User: Which surface of the Paenibacillus head-tail adaptor protein does this antibody Fv cover?

Target: MWKPGVQQFSTQIRVQHRQETKVNGAPDISYVDADIPLGLCNWKGRGGSESVTAGTVVVADTAELTMWYRPDITEKTRMLLHDDVKLPYEVTNVENVEMRNQFMIVKVKRVVNG

Starting Fv: VH: QVQLQESGPGLVKPSETLSLTCTVSGFSVSRHEWHWVRQAPGKGLEWLGVIFFGGQTDYNTPFTSRLTISVDTSKNQFSLKLSSVTAADTAVYYCARAGQGALAHWGQGTLVTVSS VL: EIVLTQSPDFQSVTPKEKVTITCRASQSIGKYLHWYQQKPDQSPKLLIKHASTLESGIPSRFSGSGSGTDFTLTINSLEAEDAATYYCQQNARLLLTFGQGTKLEIK

This is the structural model for those sequences.
Amino acid sequence: MWKPGVQQFSTQIRVQHRQETKVNGAPDISYVDADIPLGLCNWKGRGGSESVTAGTVVVADTAELTMWYRPDITEKTRMLLHDDVKLPYEVTNVENVEMRNQFMIVKVKRVVNG
Amino acid sequence: QVQLQESGPGLVKPSETLSLTCTVSGFSVSRHEWHWVRQAPGKGLEWLGVIFFGGQTDYNTPFTSRLTISVDTSKNQFSLKLSSVTAADTAVYYCARAGQGALAHWGQGTLVTVSS
Amino acid sequence: EIVLTQSPDFQSVTPKEKVTITCRASQSIGKYLHWYQQKPDQSPKLLIKHASTLESGIPSRFSGSGSGTDFTLTINSLEAEDAATYYCQQNARLLLTFGQGTKLEIK
């Protein structure tokens, strides 16, 4: 049975869910706080891939989060690292560890506006 | 039609364990954030701790060694146990539900007096 | 830990006047600040969430403003029933905290 070191759940995140609305008749994407907006996780930064777009090297930030299971986290969820609106990471993958509804592993990628 | 109701003994002897239960209707206790807050007579609100979905808890720093918050999903209840009480623990105890960080639903409160 | 400091501690006010209560956070909390009213022998009641969003059923004479560290609750035309103690509370960080309270009395 896999068990994470929960004492390592020390990184605060804010959990937000994607909401689609309309502004002047056009779709608009926004994020609203989850019903349980704060969480603690083990945040493991992963090296991002490099890419070249218009002659510029772009490095995407990725991370793997280990945390208590919660069913509301999906690929329409984002995490604000340290509750910082300038550090938004979108969820790319969610794993319910051993399908036991106890722990989850969440993979995230930093959102780049630009 | 959301209701939270605290129950438990109103008098507890020093050094014993204060035990309270909050009975929830209108929401499932296995969802949301469930908080305990207390208020000593004539004093302000003091946050004690929270239990989240999945059983994770977080306790205010002075209480980390004495406080246990737990959930009973079969009875739709969550509970507080505060060990080794003194007169300083005399207070009205509230249970509450948070949504998006705001405590929108509160129990009516129950006074617990710590006295010989 | 985020400390919330309210001002004033006490205020004696006349009906129909505008009343302003402030809450200052020891570090930035964005808009994650909520206001409660507590009348004697009653549970706290949520008035305003996320700095400025009026809770359903709360009279429009109540309003909130601010972001970051400085927040204000305003009662635009005080009524006698508004005599109560008011608390701010933050959820920007785990370990929720309340302000010390502001008591309003009616003259």
């Amino acid at each position: 049975m896999w068990k994470p070191g929960v004492q390592q759940f020390s990184t605060q995140i804010r959990v937000q869910h994607r909401q689609e609305t309309k502004v002047n008749g056009a779709p608009d994407i926004s994020y609203v706080d989850a019903d349980i907006p704060l969480g603690l996780c083990n945040w493991k930064g992963r090296g991002g891939s490099e890419s070249v777009t218009a002659g510029t090297v772009v490095v995407a930030d990725t991370a793997e989060l280990t945390m208590w299971y919660r069913p509301d986290i999906t690929e329409k969820t984002r995490m604000l690292l340290h509750d910082d609106v300038k550090l938004p990471y979108e969820v790319t993958n969610v794993e319910n560890v051993e399908m036991r509804n106890q722990f989850m592993i969440v993979k995230v990628k930093r959102v780049v506006n630009g | 039609q959301v209701q939270l109701q605290e129950s438990g003994p109103g008098l507890v002897k020093p050094s014993e364990t204060l035990s309270l239960t909050c009975t929830v209707s209108g929401f499932s206790v296995s969802r949301h954030e469930w908080h305990w807050v207390r208020q000593a007579p004539g004093k302000g609100l003091e946050w004690l701790g929270v239990i989240f979905f999945g059983g994770q808890t977080d306790y205010n720093t002075p209480f980390t060694s004495r406080l246990t918050i737990s959930v009973d999903t079969s009875k739709n209840q969550f509970s507080l146990k505060l060990s080794s009480v003194t007169a300083a623990d005399t207070a009205v105890y509230y249970c509450a539900r948070a949504g998006q960080g705001a405590l929108a639903h509160w129990g009516q409160g129950t006074l617990v007096t710590v006295s010989s | 830990e985020i400390v919330l400091t309210q001002s004033p501690d006490f205020q004696s006010v006349t009906p129909k006047e505008k009343v302003t209560i402030t809450c200052r956070a020891s570090q930035s909390i964005g808009k994650y600040l909520h206001w409660y009213q507590q009348k004697p022998d009653q549970s706290p009641k949520l008035l305003i969430k996320h700095a400025s969003t009026l809770e359903s059923g709360i009279p429009s004479r109540f309003s909130g403003s601010g972001s970051g560290t400085d927040f204000t609750l305003t009662i635009n035309s005080l009524e006698a029933e508004d005599a109560a103690t008011y608390y701010c509370q933050q959820n920007a960080r785990l370990l929720l905290t309340f302000g010390q309270g502001t008591k309003l009395e009616i003259k």

Expert: It covers an acidic and hydrophobic stretch from D33 to L40, together with Q12, R14 and the region from W68 to P71. All structures and outcomes here are computed, with no experiment behind them. H: and L: mark the antibody's heavy and light chains, each numbered sequentially; target residues have no prefix.

User: What do H:R31H, H:F53S and L:Y32L do together?

Expert: H:R31 grazes P71, H:F53 rests against I36, R70 and P71, and L:Y32 lies against R14. The variant ranks worse than the start and cannot be placed reliably. Removing both aromatic rings may cost packing.

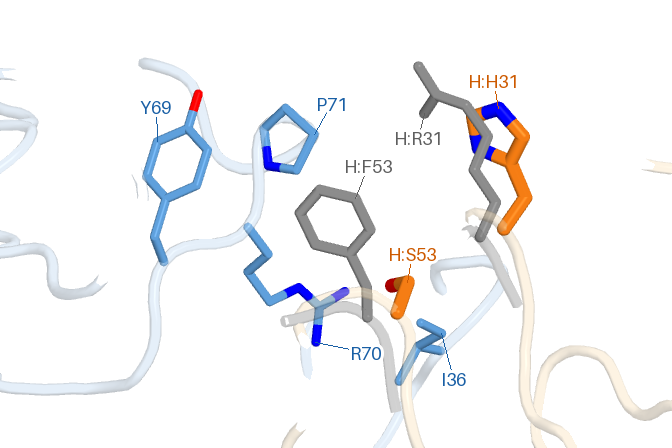
H:F53S and H:R31H overlaid on the earlier pose near I36, R70 and P71, with old side chains gray, new ones orange and target residues blue. Throughout, dashed lines are the polar contacts of just the one model drawn; the text goes by what most predictions agree on, which may be fewer bonds.

User: And H:F53E, H:A98I and L:A92F?

Expert: H:F53 has that same packing, H:A98 brushes D35, and L:A92 makes a backbone hydrogen bond to Q12. This scores below the start, with no dependable pose. Glutamate may suit the nonpolar I36 and P71 poorly, but its effect is not isolated.

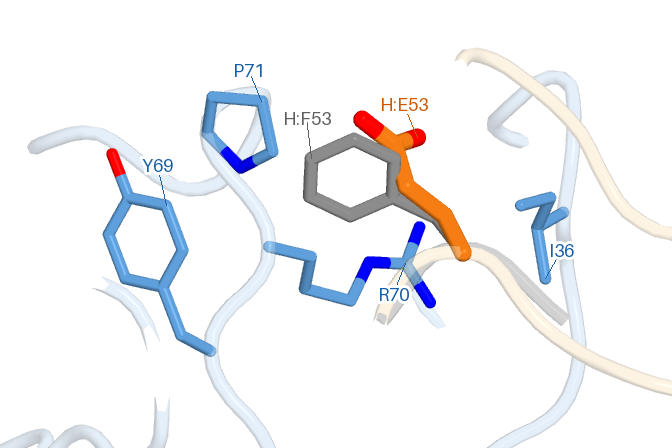
H:F53E overlaid on the earlier pose near I36, R70 and P71.

User: What about H:Q100K?

Expert: H:Q100, in CDR-H3, lies against D33 and hydrogen-bonds to the backbones of D33 and D35. Lysine is predicted to be beneficial, and this becomes the running best. It keeps only the backbone bond to D35, while L:Y32 gains a hydrogen bond to D33. Positive charge probably suits this acidic stretch.

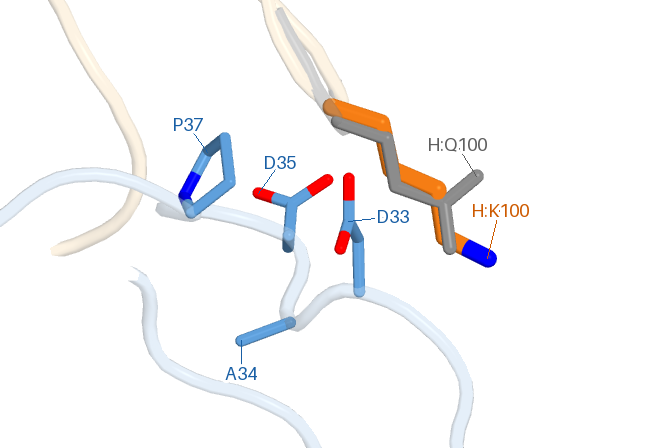
H:Q100K beside D33 and D35.

User: How does H:D58Y fare?

Expert: H:D58, in CDR-H2, has no lasting target contact. The variant ranks far better and is carried forward. Tyrosine reaches L40, plausibly adding hydrophobic contact that a short, charged aspartate cannot offer.

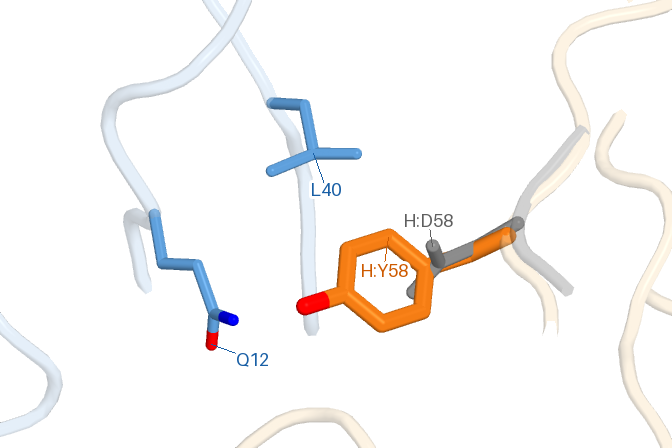
H:D58Y near Q12 and L40.

User: What of H:H32K, H:A98R and H:G99A?

Expert: H:H32 hydrogen-bonds to D35, which H:A98 and H:G99 skim. This is expected to be a far weaker binder than the running best, and its placement is uncertain. Larger side chains may crowd D35 despite the complementary charge.

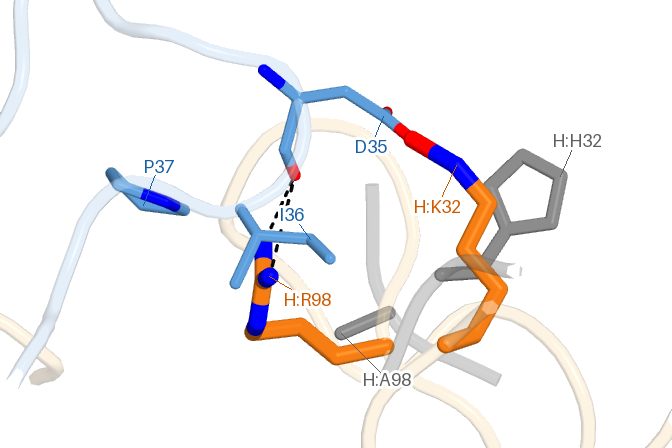
H:H32K and H:A98R near D35, I36 and P37.

User: And H:F53W, H:G54N and H:K100Q?

Expert: H:F53 now contacts Y69, R70 and P71, H:G54 grazes W68, and H:K100 bonds backbone to backbone with D35. The combination scores far below the running best and yields no reliable pose. Undoing the favorable lysine probably contributes, though the CDR-H2 mutations may too.

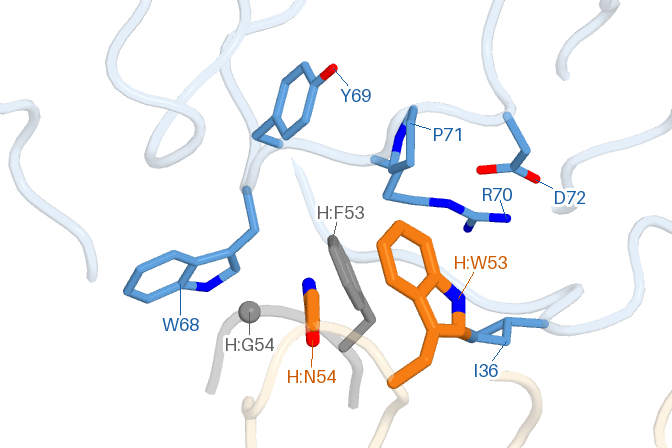
H:F53W and H:G54N near I36 and W68 through D72.

User: What does H:E33V do?

Expert: H:E33, in CDR-H1, sits against I36. Valine is predicted to bind far worse, leaving no trustworthy pose to explain why. A hydrophobic neighbor evidently does not guarantee that a hydrophobic replacement fits.

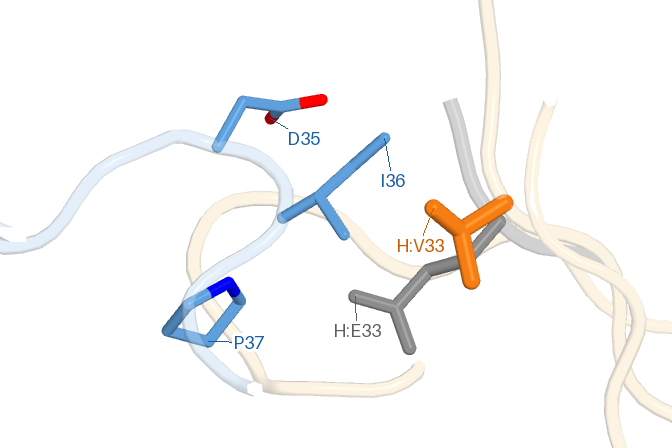
H:E33V overlaid on the earlier pose near D35, I36 and P37.

User: How about L:R93F?

Expert: L:R93, in CDR-L3, forms a salt bridge with D83. The mutation is predicted to be deleterious. Phenylalanine only brushes Q12 and L38, which, even with contacts shifting elsewhere, seems poor compensation for the lost charge pair.

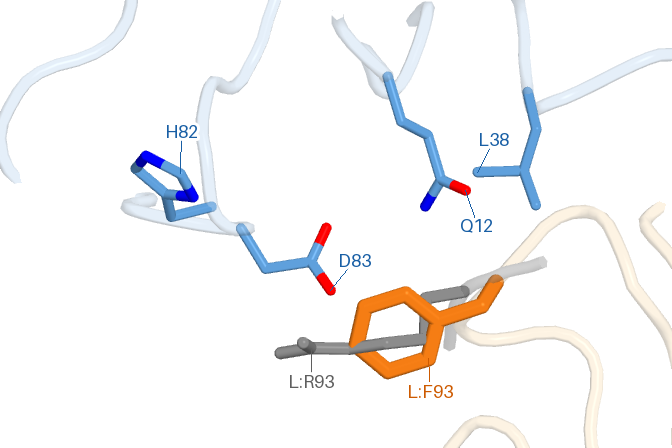
L:R93F near Q12, L38 and D83.

User: And H:G101A?

Expert: H:G101, in CDR-H3, lightly touches D35 and P37. The variant ranks far worse. Alanine meets D33 and H:F52 moves from I36 to L38, while D35 loses its hydrogen bond with H:H32 and its salt bridge with H:R97. Even a methyl group apparently disturbs the fit around D35.

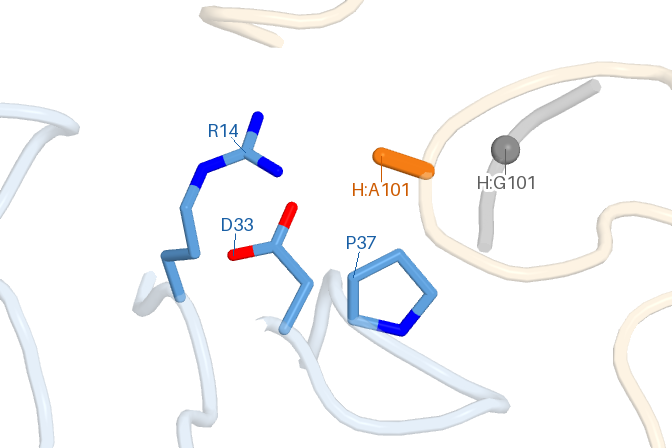
H:G101A near R14, D33 and P37.

User: What happens with H:F53Y, H:G55Q and L:S28E?

Expert: H:F53 lies against Y69, R70 and P71; the other two have no stable contact. This variant is predicted to bind better and becomes the running best. H:Y53 covers I36, R70 and P71 and hydrogen-bonds to D72, H:Q55 meets W68, and L:E28 stays unengaged. The CDR-H2 pair likely supplies the gain by extending the interface, though no mutation is isolated.

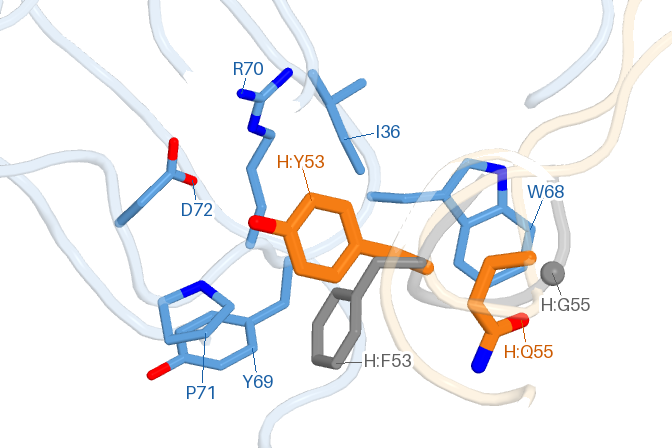
H:F53Y and H:G55Q near I36, W68, P71 and D72.

User: What about H:H32Y, H:Y53W and H:Y58W?

Expert: H:H32 and H:Y53 hydrogen-bond to D35 and D72 respectively, and H:Y58 contacts L40. The variant scores below the running best. Both tryptophans preserve packing, and H:W58 also reaches S10, but H:Y32 merely grazes I36. Both hydrogen bonds disappear, which may outweigh the added bulk.

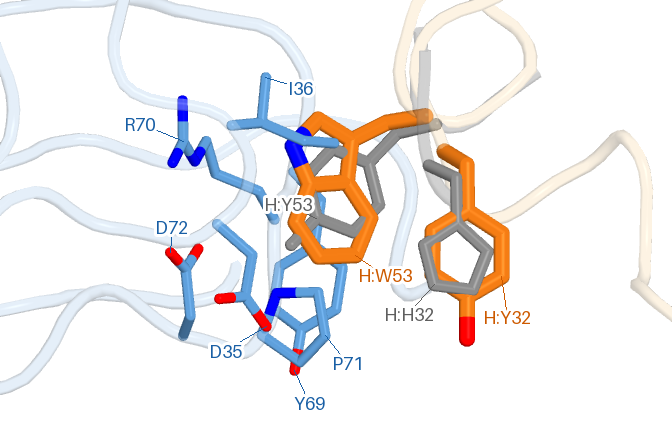
H:Y53W and H:H32Y near D35, I36 and D72.

User: And H:Q55L, H:G101H and L:A92I?

Expert: H:Q55 rests on W68, H:G101 skims D35 and P37, and the L:A92 backbone now bonds to R14. A much weaker binder is expected. H:L55 retains W68 and L:I92 adds D83, but H:H101 makes no steady contact and H:H32 loses its bond to D35. The resemblance to H:G101A suggests that replacing glycine is the main cost.

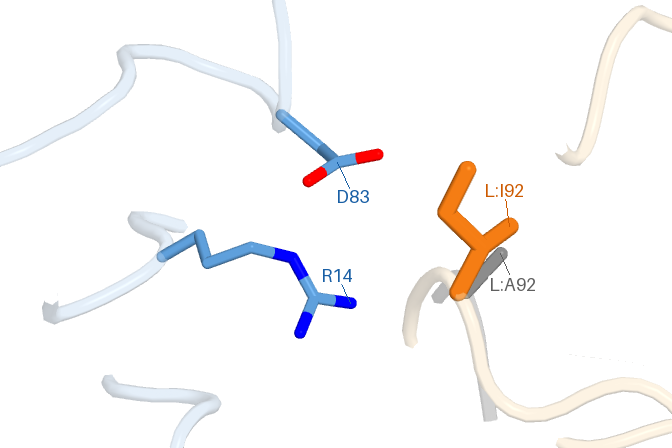
L:A92I near R14 and D83.

User: How does H:F52L fare?

Expert: H:F52, in CDR-H2, presses against I36. Leucine ranks worse. It still touches I36, but H:Q55 leaves W68 and H:Q56 leaves L40, although new hydrogen bonds form to N101 and Q12. The ring may help position its loop.

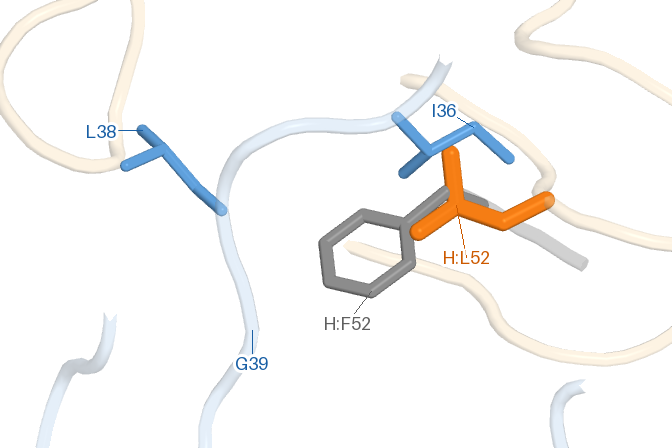
H:F52L near I36, L38 and G39.

User: What does L:A92L do?

Expert: L:A92 hydrogen-bonds to R14 through its backbone. The mutation is predicted to be neutral and is not kept. That bond survives, leucine touches D83, and L:R93 forms a salt bridge there, while L:L94 loses L40. These changes may cancel out.

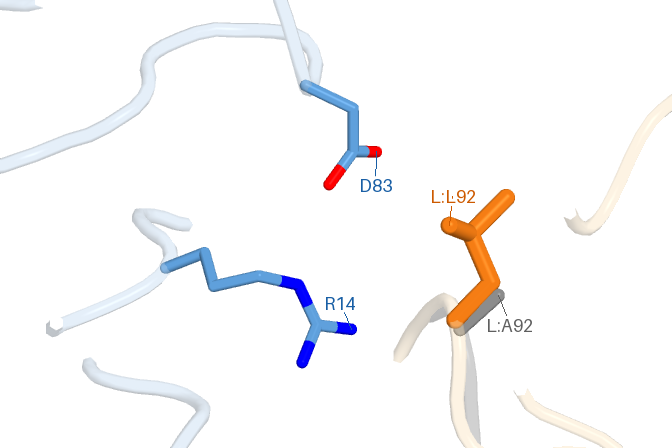
L:A92L near R14 and D83.

User: And H:R31M, H:Y58M and L:Y32N?

Expert: H:R31 brushes P71, H:Y58 contacts L40, and L:Y32 lies against R14 and D33, hydrogen-bonding to the latter. The variant is predicted to bind worse. The methionines keep their positions' contacts, but L:N32 offers only a hydrogen bond to R14. Elsewhere, L:R93 bonds to the H82 backbone and L:L94 loses L40. Reduced aromatic packing is a plausible cause.

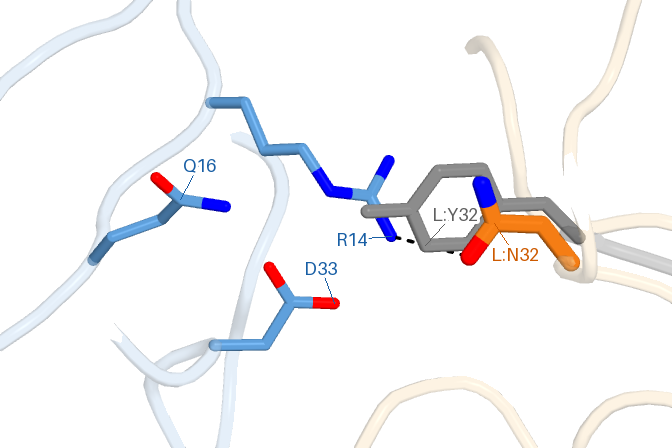
L:Y32N near R14, Q16 and D33.

User: Which design ranks best overall?

Expert: The one carrying H:F53Y, H:G55Q, H:D58Y, H:Q100K and L:S28E, which scores far above the start and has a confidently predicted interface.

Its sequence: VH: QVQLQESGPGLVKPSETLSLTCTVSGFSVSRHEWHWVRQAPGKGLEWLGVIFYGQQTYYNTPFTSRLTISVDTSKNQFSLKLSSVTAADTAVYYCARAGKGALAHWGQGTLVTVSS VL: EIVLTQSPDFQSVTPKEKVTITCRASQEIGKYLHWYQQKPDQSPKLLIKHASTLESGIPSRFSGSGSGTDFTLTINSLEAEDAATYYCQQNARLLLTFGQGTKLEIK

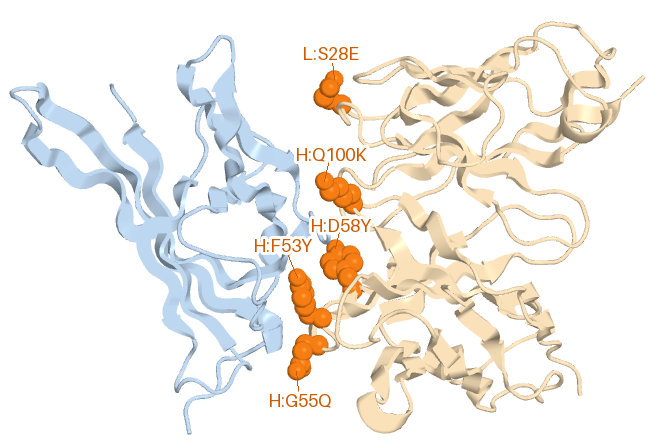
The whole final complex, with the target pale blue, the binder pale orange and side chains that differ from the start as orange spheres.

User: What does this target want from a binder?

Expert: The predictions favor a close polar fit around D35, with histidine at H:32, lysine at H:100 and glycine at H:101. Around it they favor aromatic packing: H:F52 on I36, H:Y58 on L40, L:Y32 on R14 and D33, and H:Y53 on I36, R70 and P71 with a hydrogen bond to D72. H:E33 against I36, H:Q55 and H:Q56 against W68, and L:L94 against L38 and L40 extend the interface. L:92 bonds through its backbone and tolerates leucine.

They disfavor valine at H:33, leucine at H:52, phenylalanine at L:93 and enlarging H:101. Less certainly, since the evidence comes from combined mutations, they also disfavor bulk at H:98 and H:99, tryptophan at H:53, and removing the rings at H:53 or L:32.